Student: The target is bacterial large ribosomal subunit protein bL21: MTDKEKVKDAYAVVLTGGKQYMVKENDTVEVELLGAEAGEKIELDSVLALSDGKNLQVGNPVIKDAKVSCTVVDNIKGKKVINFKKKRRKGYKRKMGHRQNLTVLQVNSIK

The starting design is a 64-residue minibinder: ENPIEVILKMMKEHPPENPELARRVYRLMRYLLKMEPSKENREFLEEFKEFLRENGYGFIIEEQ

The predicted pose of the binder on its target:
């Protein structure tokens, strides 16, 4: 989805938590848990590529001076993956679920 | 949303002015594919290779 009205589509590709994410200003993205609290402002400094909608800047592999400013919206548990209801047994006490811990970020700016 | 797809689109809209940029982008796309190997990403990389050939940068694909 491209915003074509009047805002330039600045994009950054960032590496965090061993995964890569495409981020845009004013978007939200779910990333691997960062250990930050909701409302906290953070900067992602492992920027692999940076675009202002016209020019693309590419690192080798990281752009030294690029940063993405974000605000932590929330820390959430991801989708629970279990073999659920059809195998439910009473008295089973072991942890049966597995959840990914995620941090929801609001992207403020890309510089 | 897909980093490789977005970079490919950007390169098509604003073709690289020199082989150094094209080389760095190719290296980055291969790096991104290595980190997240999917059928979709493989297809985008192949499309970028065709783009390079069309723009006179096919020699970059032959580099190691």
């Amino acid at each position: 989805m491209t915003d074509k009205e009047k805002v330039k589509d600045a994009y950054a590709v960032v590496l965090t938590g061993g995964k890569q994410y495409m981020v845009k200003e004013n978007d939200t993205v779910e990333v691997e848990l960062l250990g930050a609290e909701a409302g906290e402002k953070i900067e992602l400094d492992s920027v692999l590529a940076l675009s202002d909608g016209k020019n693309l800047q590419v690192g080798n592999p990281v752009i030294k001076d690029a940063k993405v400013s974000c605000t932590v919206v929330d820390n959430i548990k991801g989708k629970k993956v279990i073999n659920f209801k059809k195998k439910r047994r009473k008295g089973y006490k072991r942890k049966m679920g597995h959840r990914q811990n995620l941090t929801v970020l609001q992207v403020n700016s890309i510089k | 949303e897909n980093p490789i797809e977005v970079i490919l689109k950007m390169m098509k809209e604003h073709p690289p002015e020199n082989p150094e940029l094209a080389r760095r982008v190719y290296r980055l796309m291969r790096y991104l594919l290595k980190m997240e190997p999917s059928k979709e990403n493989r297809e985008f990389l192949e499309e970028f290779k065709e783009f390079l050939r069309e723009n006179g940068y096919g020699f970059i694909i032959e580099e190691q």

What is the site like?

Tutor: The target's strands offer hydrophobic side chains, including Val13, Leu48, Leu56 and Val58, alongside Tyr11, Gln20 and Ser51, which can hydrogen-bond. Its loops add Lys54 and Pro61, and a helix carries Asp3, Lys4, Lys6 and Val7. The starting binder has no reliable placement on the target. All structures and binding effects here, however plausible, are computed rather than measured.

Student: What's p.Met35Gln likely to do to binding?

Tutor: Likely nothing. The swap makes a side chain in the binder's second helix more polar, but neither version settles into a dependable pose, so there are no contacts to compare. The starting design remains the parent sequence.

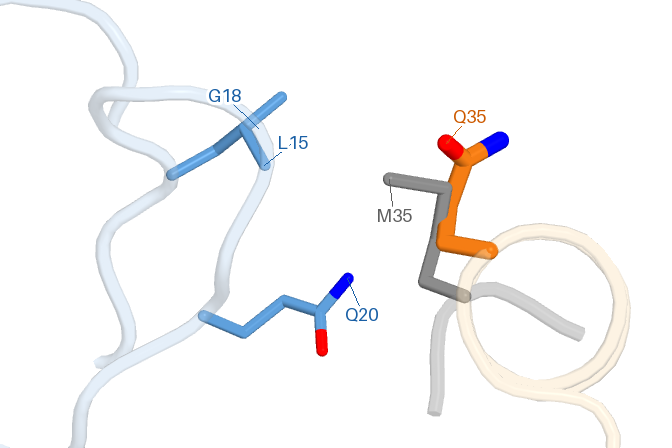
The p.Met35Gln swap, old side chain gray and new one orange, with target Leu15, Gly18 and Gln20 in blue. These views use one predicted model apiece and draw its polar contacts as dashes; the text counts only contacts that most of the models share.

Student: Rate p.Met10His as positive, negative, or null for affinity.

Tutor: Positive, most likely. Where the methionine version has no clear pose, His10 in the first helix hydrogen-bonds to target Tyr11, Ser51 and the Lys54 backbone, and rests against Lys54 and Leu56. Its ring can both donate and accept hydrogen bonds, which may fix the binder's orientation. This mutant becomes the parent sequence.

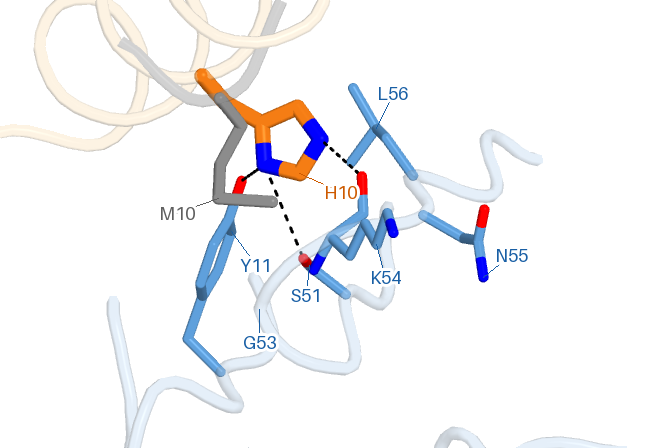
The p.Met10His swap with target Tyr11, Ser51, Lys54 and Leu56.

Student: Quick sanity check on p.Glu36Asp: gain, loss, or wash?

Tutor: A predicted wash. Binder Glu36, in the loop after the second helix, lies against target Gln20. The shorter aspartate keeps the charge but only grazes that residue, at no apparent cost. Glutamate stays.

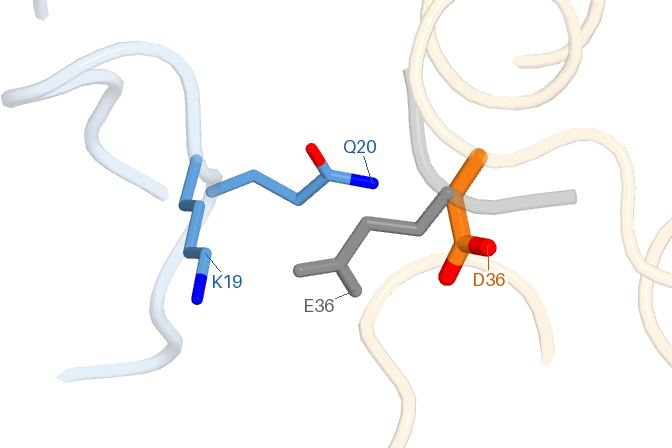
The p.Glu36Asp swap with target Lys19 and Gln20.

Student: What's p.Leu32Met likely to do to binding?

Tutor: Likely enhance it greatly. Both residues, in the second helix, touch target Gln20 and hydrogen-bond to it through their own backbone. The differences lie nearby: binder Leu28 now reaches target Pro61, while binder Glu36 meets target Lys19 and bonds to the Gln20 backbone. Flexible, unbranched methionine may let this stretch seat better. The swap joins the parent sequence.

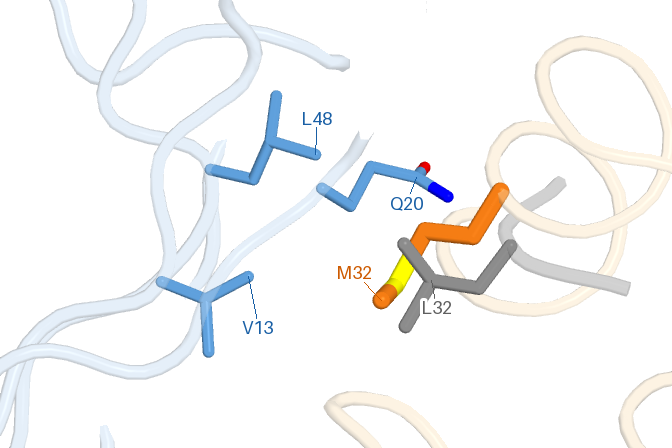
The p.Leu32Met swap with target Val13, Gln20 and Leu48.

Student: Is p.Pro3Tyr positive, negative, or null for affinity?

Tutor: Strongly negative, most likely. Pro3, early in the first helix, nestles against target Val13, Gln20 and Tyr21. Tyrosine adds a hydrogen bond to Gln20 but loses Tyr21. Despite some new contacts elsewhere, binder Ile7 leaves target Val13 and binder His10 leaves target Lys54, suggesting that the large ring displaces the helix.

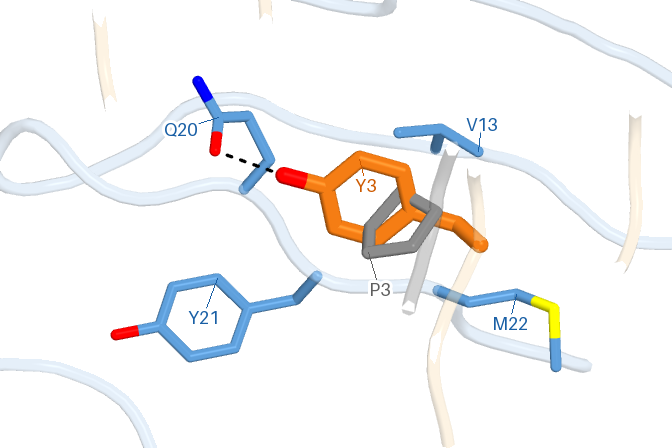
The p.Pro3Tyr swap with target Val13, Gln20, Tyr21 and Met22.

Student: And p.Tyr31Phe: gain, loss, or wash?

Tutor: A wash, as modelled. Tyr31 in the second helix contacts target Leu15 and Pro61; phenylalanine keeps both and adds Leu48. The hydroxyl seems dispensable on this hydrophobic patch, but removing it brings no clear benefit, so tyrosine stays.

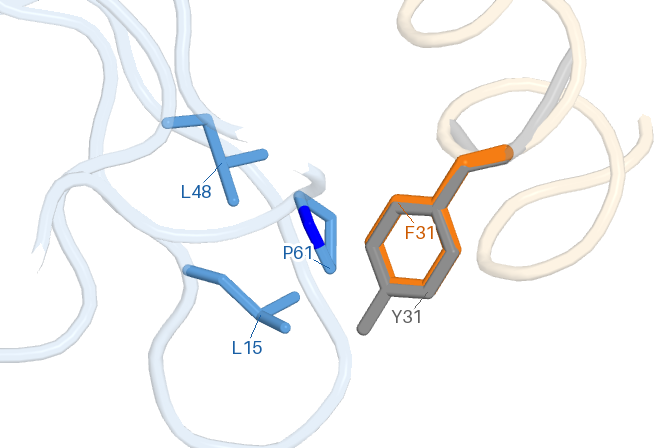
The p.Tyr31Phe swap with target Leu15, Leu48 and Pro61.

Student: What should p.Arg24Lys do to binding?

Tutor: Likely nothing. Either side chain extends from the second helix to lie against target Val58, presumably using the hydrocarbon stem that both possess. The parent sequence keeps arginine.

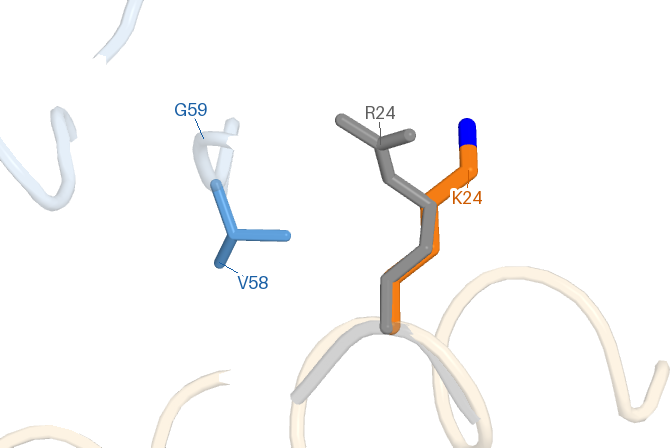
The p.Arg24Lys swap with target Val58 and Gly59.

Student: Rate p.Leu28Phe for affinity: positive, negative, or null?

Tutor: Very negative, most likely. Leu28 in the second helix fits against target Leu48, Val58 and Pro61. Phenylalanine trades Pro61 for Val13. Meanwhile binder Pro3 loses target Tyr21, binder Ile7 shifts from target Val13 to Leu56, and binder Met32 loses its backbone bond to target Gln20. The ring is probably too bulky here.

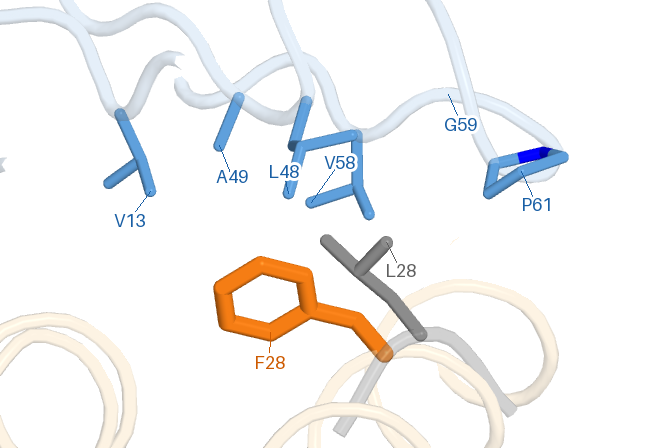
The p.Leu28Phe swap with target Val13, Leu48, Val58 and Pro61.

Student: Quick check on p.Met32Ser: gain, loss, or wash?

Tutor: A large predicted loss. Serine hydrogen-bonds to target Gln20, but methionine's packing and backbone bond there disappear. Binder Ile7 also loses target Val13, and target Lys54 loses its bond to binder His10 and its contact with binder His14. New contacts elsewhere don't compensate. Serine may be too small to hold the arrangement that methionine supports.

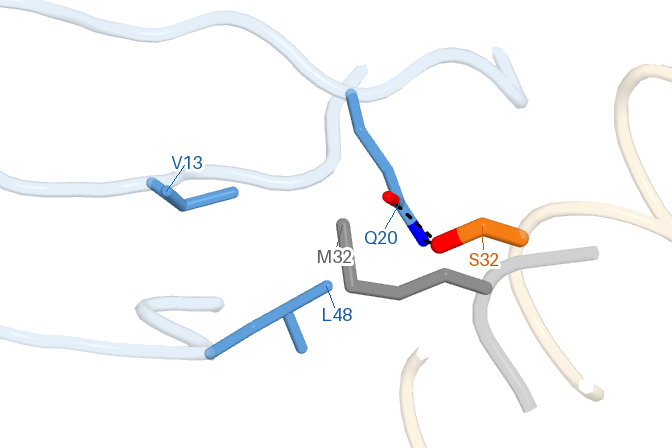
The p.Met32Ser swap with target Val13, Gln20 and Leu48.

Student: What's p.Glu36Phe likely to do to binding?

Tutor: Likely diminish it sharply. In the current parent sequence, Glu36 touches target Lys19 and hydrogen-bonds to both the side chain and backbone of Gln20. Phenylalanine touches both residues, but its ring cannot make those bonds, a plausible cause of the drop. Binder Ile7 and Leu28 also lose target Val13 and Pro61, respectively.

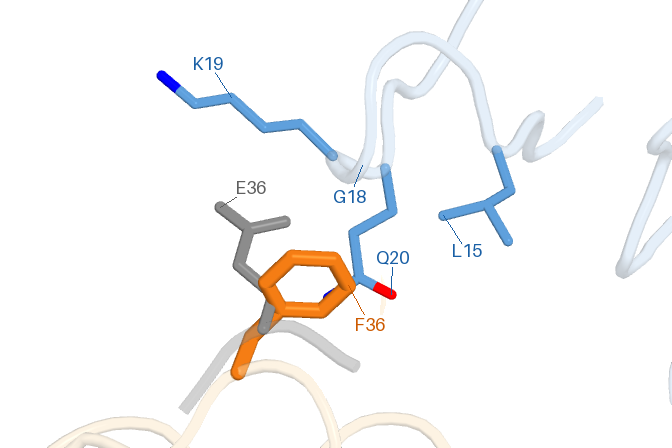
The p.Glu36Phe swap with target Leu15, Gly18, Lys19 and Gln20.

Student: Positive, negative, or null for p.Arg24Met?

Tutor: Null, most likely. Methionine leans on target Val58 just as arginine and lysine do, suggesting that this contact needs no positive charge. Arginine stays.

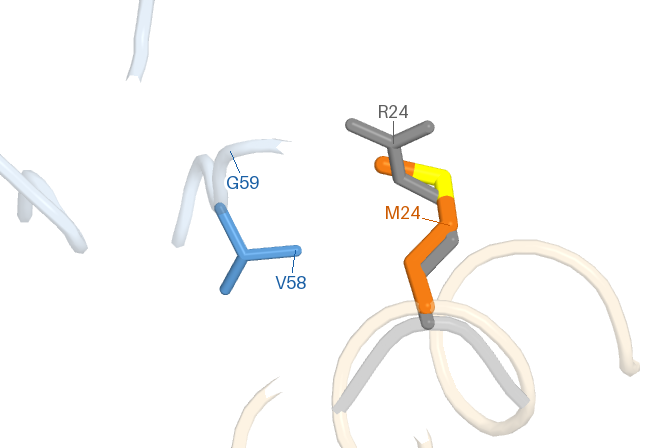
The p.Arg24Met swap with target Val58 and Gly59.

Student: Is p.Met11Gly a gain, loss, or wash?

Tutor: A predicted loss. Met11 in the first helix only brushes target Leu56, and glycine makes no lasting contact. Binder Ile7 moves from target Val13 to Leu56, and binder Leu28 loses target Pro61. Glycine tends to destabilize helices, which may matter more than the faint contact it removes.

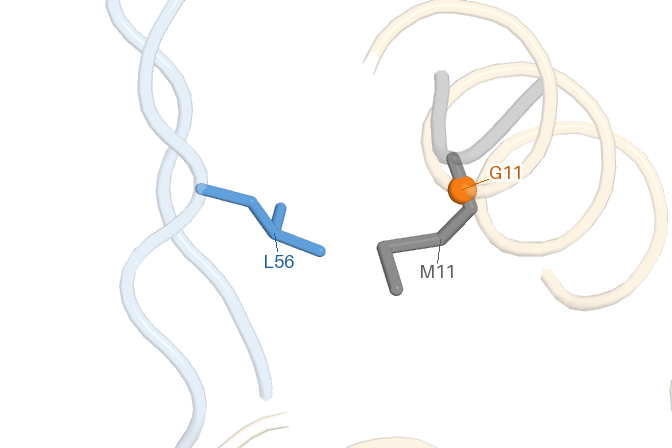
The p.Met11Gly swap with target Leu56.

Student: What's p.Lys9Leu likely to do to binding?

Tutor: Likely enhance it. Lys9 in the first helix has no stable partner, whereas leucine sits against Asp3 and Lys6 of the target's helix. Binder Glu1, His10 and Glu13 also pick up target Met22, Val7 and Lys4, respectively. Removing a positive charge near the target's lysines may let the helices approach, with leucine covering the carbon portions of its charged neighbours. This mutant becomes the parent sequence.

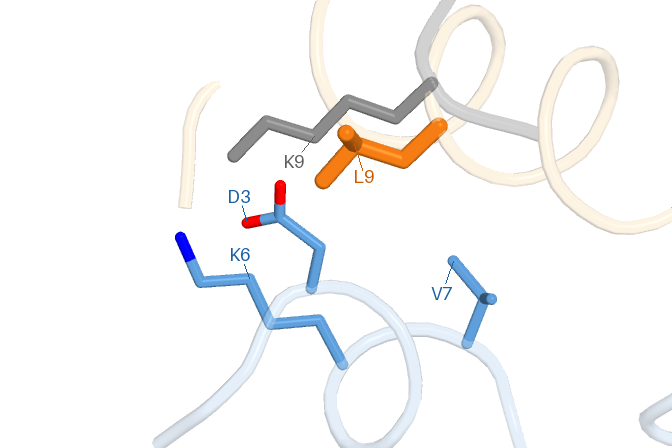
The p.Lys9Leu swap with target Asp3, Lys6 and Val7.

Student: Rate p.Met35Thr as positive, negative, or null for affinity.

Tutor: Null, most likely. Binder Met35 skims target Gly18 and Gln20. Threonine makes firmer contact with Gln20, but without a clear advantage, so methionine stays.

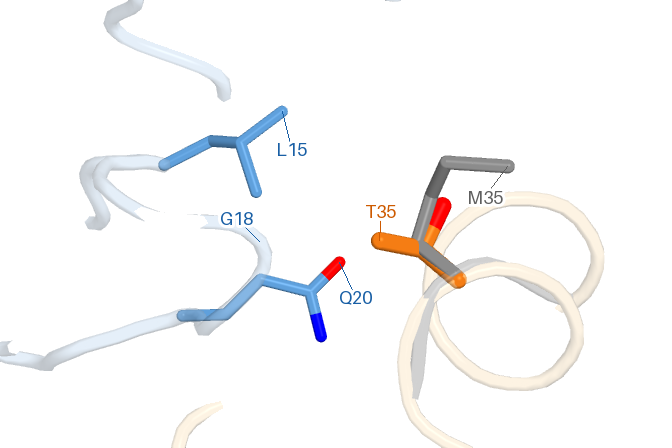
The p.Met35Thr swap with target Leu15, Gly18 and Gln20.

Student: Sanity check on p.Leu21Met: gain, loss, or wash?

Tutor: An expected wash. Leu21 in the second helix hardly reaches target Leu56 and Val58, while methionine settles against Leu56. That contact seems too peripheral to matter, and the swap is left behind.

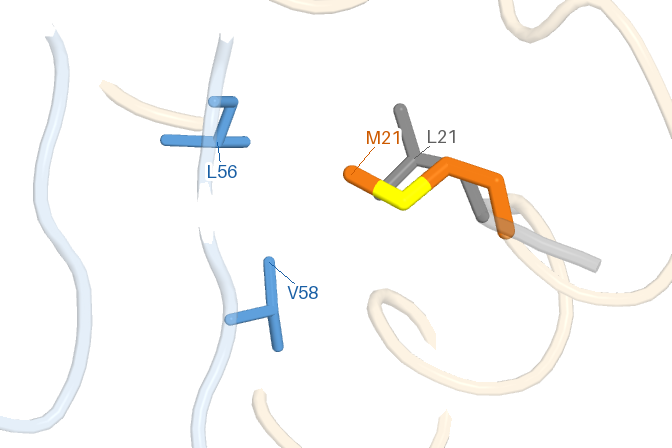
The p.Leu21Met swap with target Leu56 and Val58.

Student: How is p.Lys39Arg likely to affect binding?

Tutor: Likely not at all. Neither residue at this third-helix position engages the target consistently, and the charge is conserved. Lysine stays.

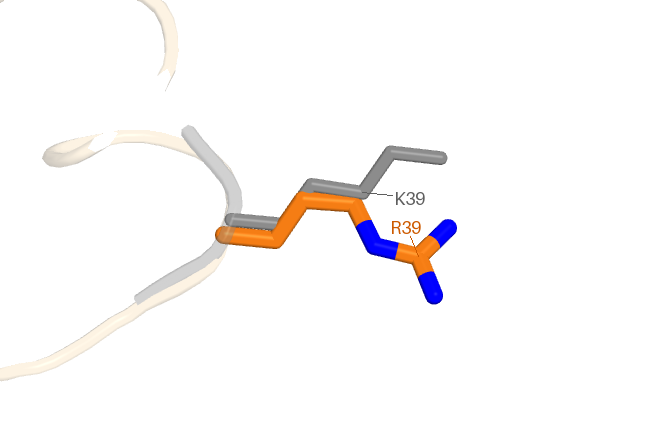
The p.Lys39Arg swap, with no target residue near enough to draw.

Student: Would you rate p.Leu21Lys positive, negative, or null?

Tutor: Null, most likely. Lysine replaces leucine's glancing contacts with a hydrogen bond to the backbone of target Leu56, and binder Met11 closes on that residue too. However, binder His10 loses its bond to target Ser51. These changes may offset each other, and leucine stays.

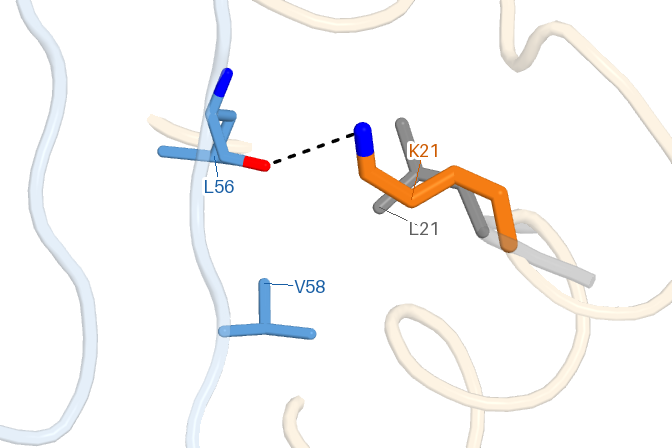
The p.Leu21Lys swap with target Leu56 and Val58.

Student: Gain, loss, or wash for p.Glu36Trp?

Tutor: A large loss is predicted. Tryptophan covers target Leu15, Gly18 and Gln20 and bonds to the Gly18 backbone, but gives up glutamate's Lys19 contact and hydrogen bonds to Gln20. Binder Met32 also loses its bond to Gln20, and binder Leu9 loses target Lys6. As with phenylalanine, a bulky ring appears to disrupt the polar network around target Gln20.

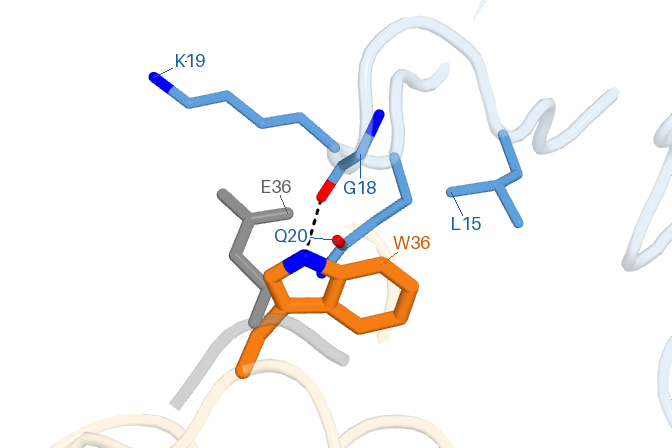
The p.Glu36Trp swap with target Leu15, Gly18, Lys19 and Gln20.

Student: What's p.Glu13Tyr likely to do to binding?

Tutor: Likely nothing. Glu13 in the first helix contacts target Lys4 and Val7. Tyrosine contacts Asp3 and Lys4 instead, while binder Leu9 loses target Lys6. It looks like an even exchange, so glutamate stays.

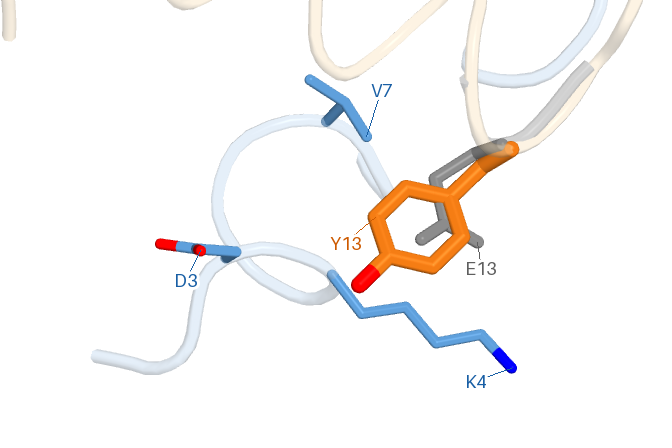
The p.Glu13Tyr swap with target Asp3, Lys4 and Val7.

Student: Which design comes out best overall?

Tutor: The mutant carrying p.Lys9Leu+p.Met10His+p.Leu32Met: ENPIEVILLHMKEHPPENPELARRVYRLMRYMLKMEPSKENREFLEEFKEFLRENGYGFIIEEQ

It is predicted to bind far better than the starting design, and its interface is modelled with confidence.

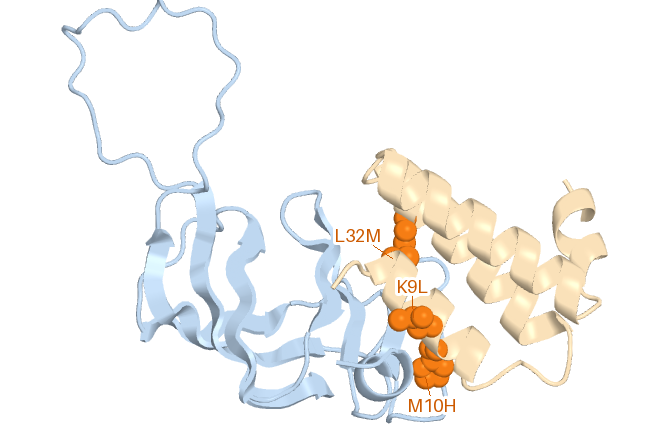
The whole final complex, target pale blue and binder pale orange, with side chains that differ from the start as orange spheres.

Student: So what does this target want from a binder?

Tutor: The predictions favor polar anchors with closely fitted hydrophobic packing between them. Binder His10 bonds to target Tyr11, Ser51 and the Lys54 backbone, while binder Glu36 and the Met32 backbone hold target Gln20. At binder position 32, flexible methionine does better than branched leucine or small serine. At position 9, leucine suits the target's lysine-bearing helix better than another lysine.

For packing, they favor compact Pro3 against target Val13, Gln20 and Tyr21, and aliphatic Leu28 against target Leu48, Val58 and Pro61. Binder Ile7 loses target Val13 in most of the weaker mutants, so that contact may signal good seating, although no swap tests it directly. Binder positions 13, 21, 24, 31, 35 and 39 tolerate the swaps tried, and an added contact there is no guarantee of improvement.

The predictions argue against aromatic rings at binder positions 3, 28 and 36, serine at 32, and glycine within the helix at 11. Aspartate at 36 is tolerated, but is tried only before Met32 arrives and glutamate's hydrogen bonds form, so glutamate remains the favored partner for target Gln20.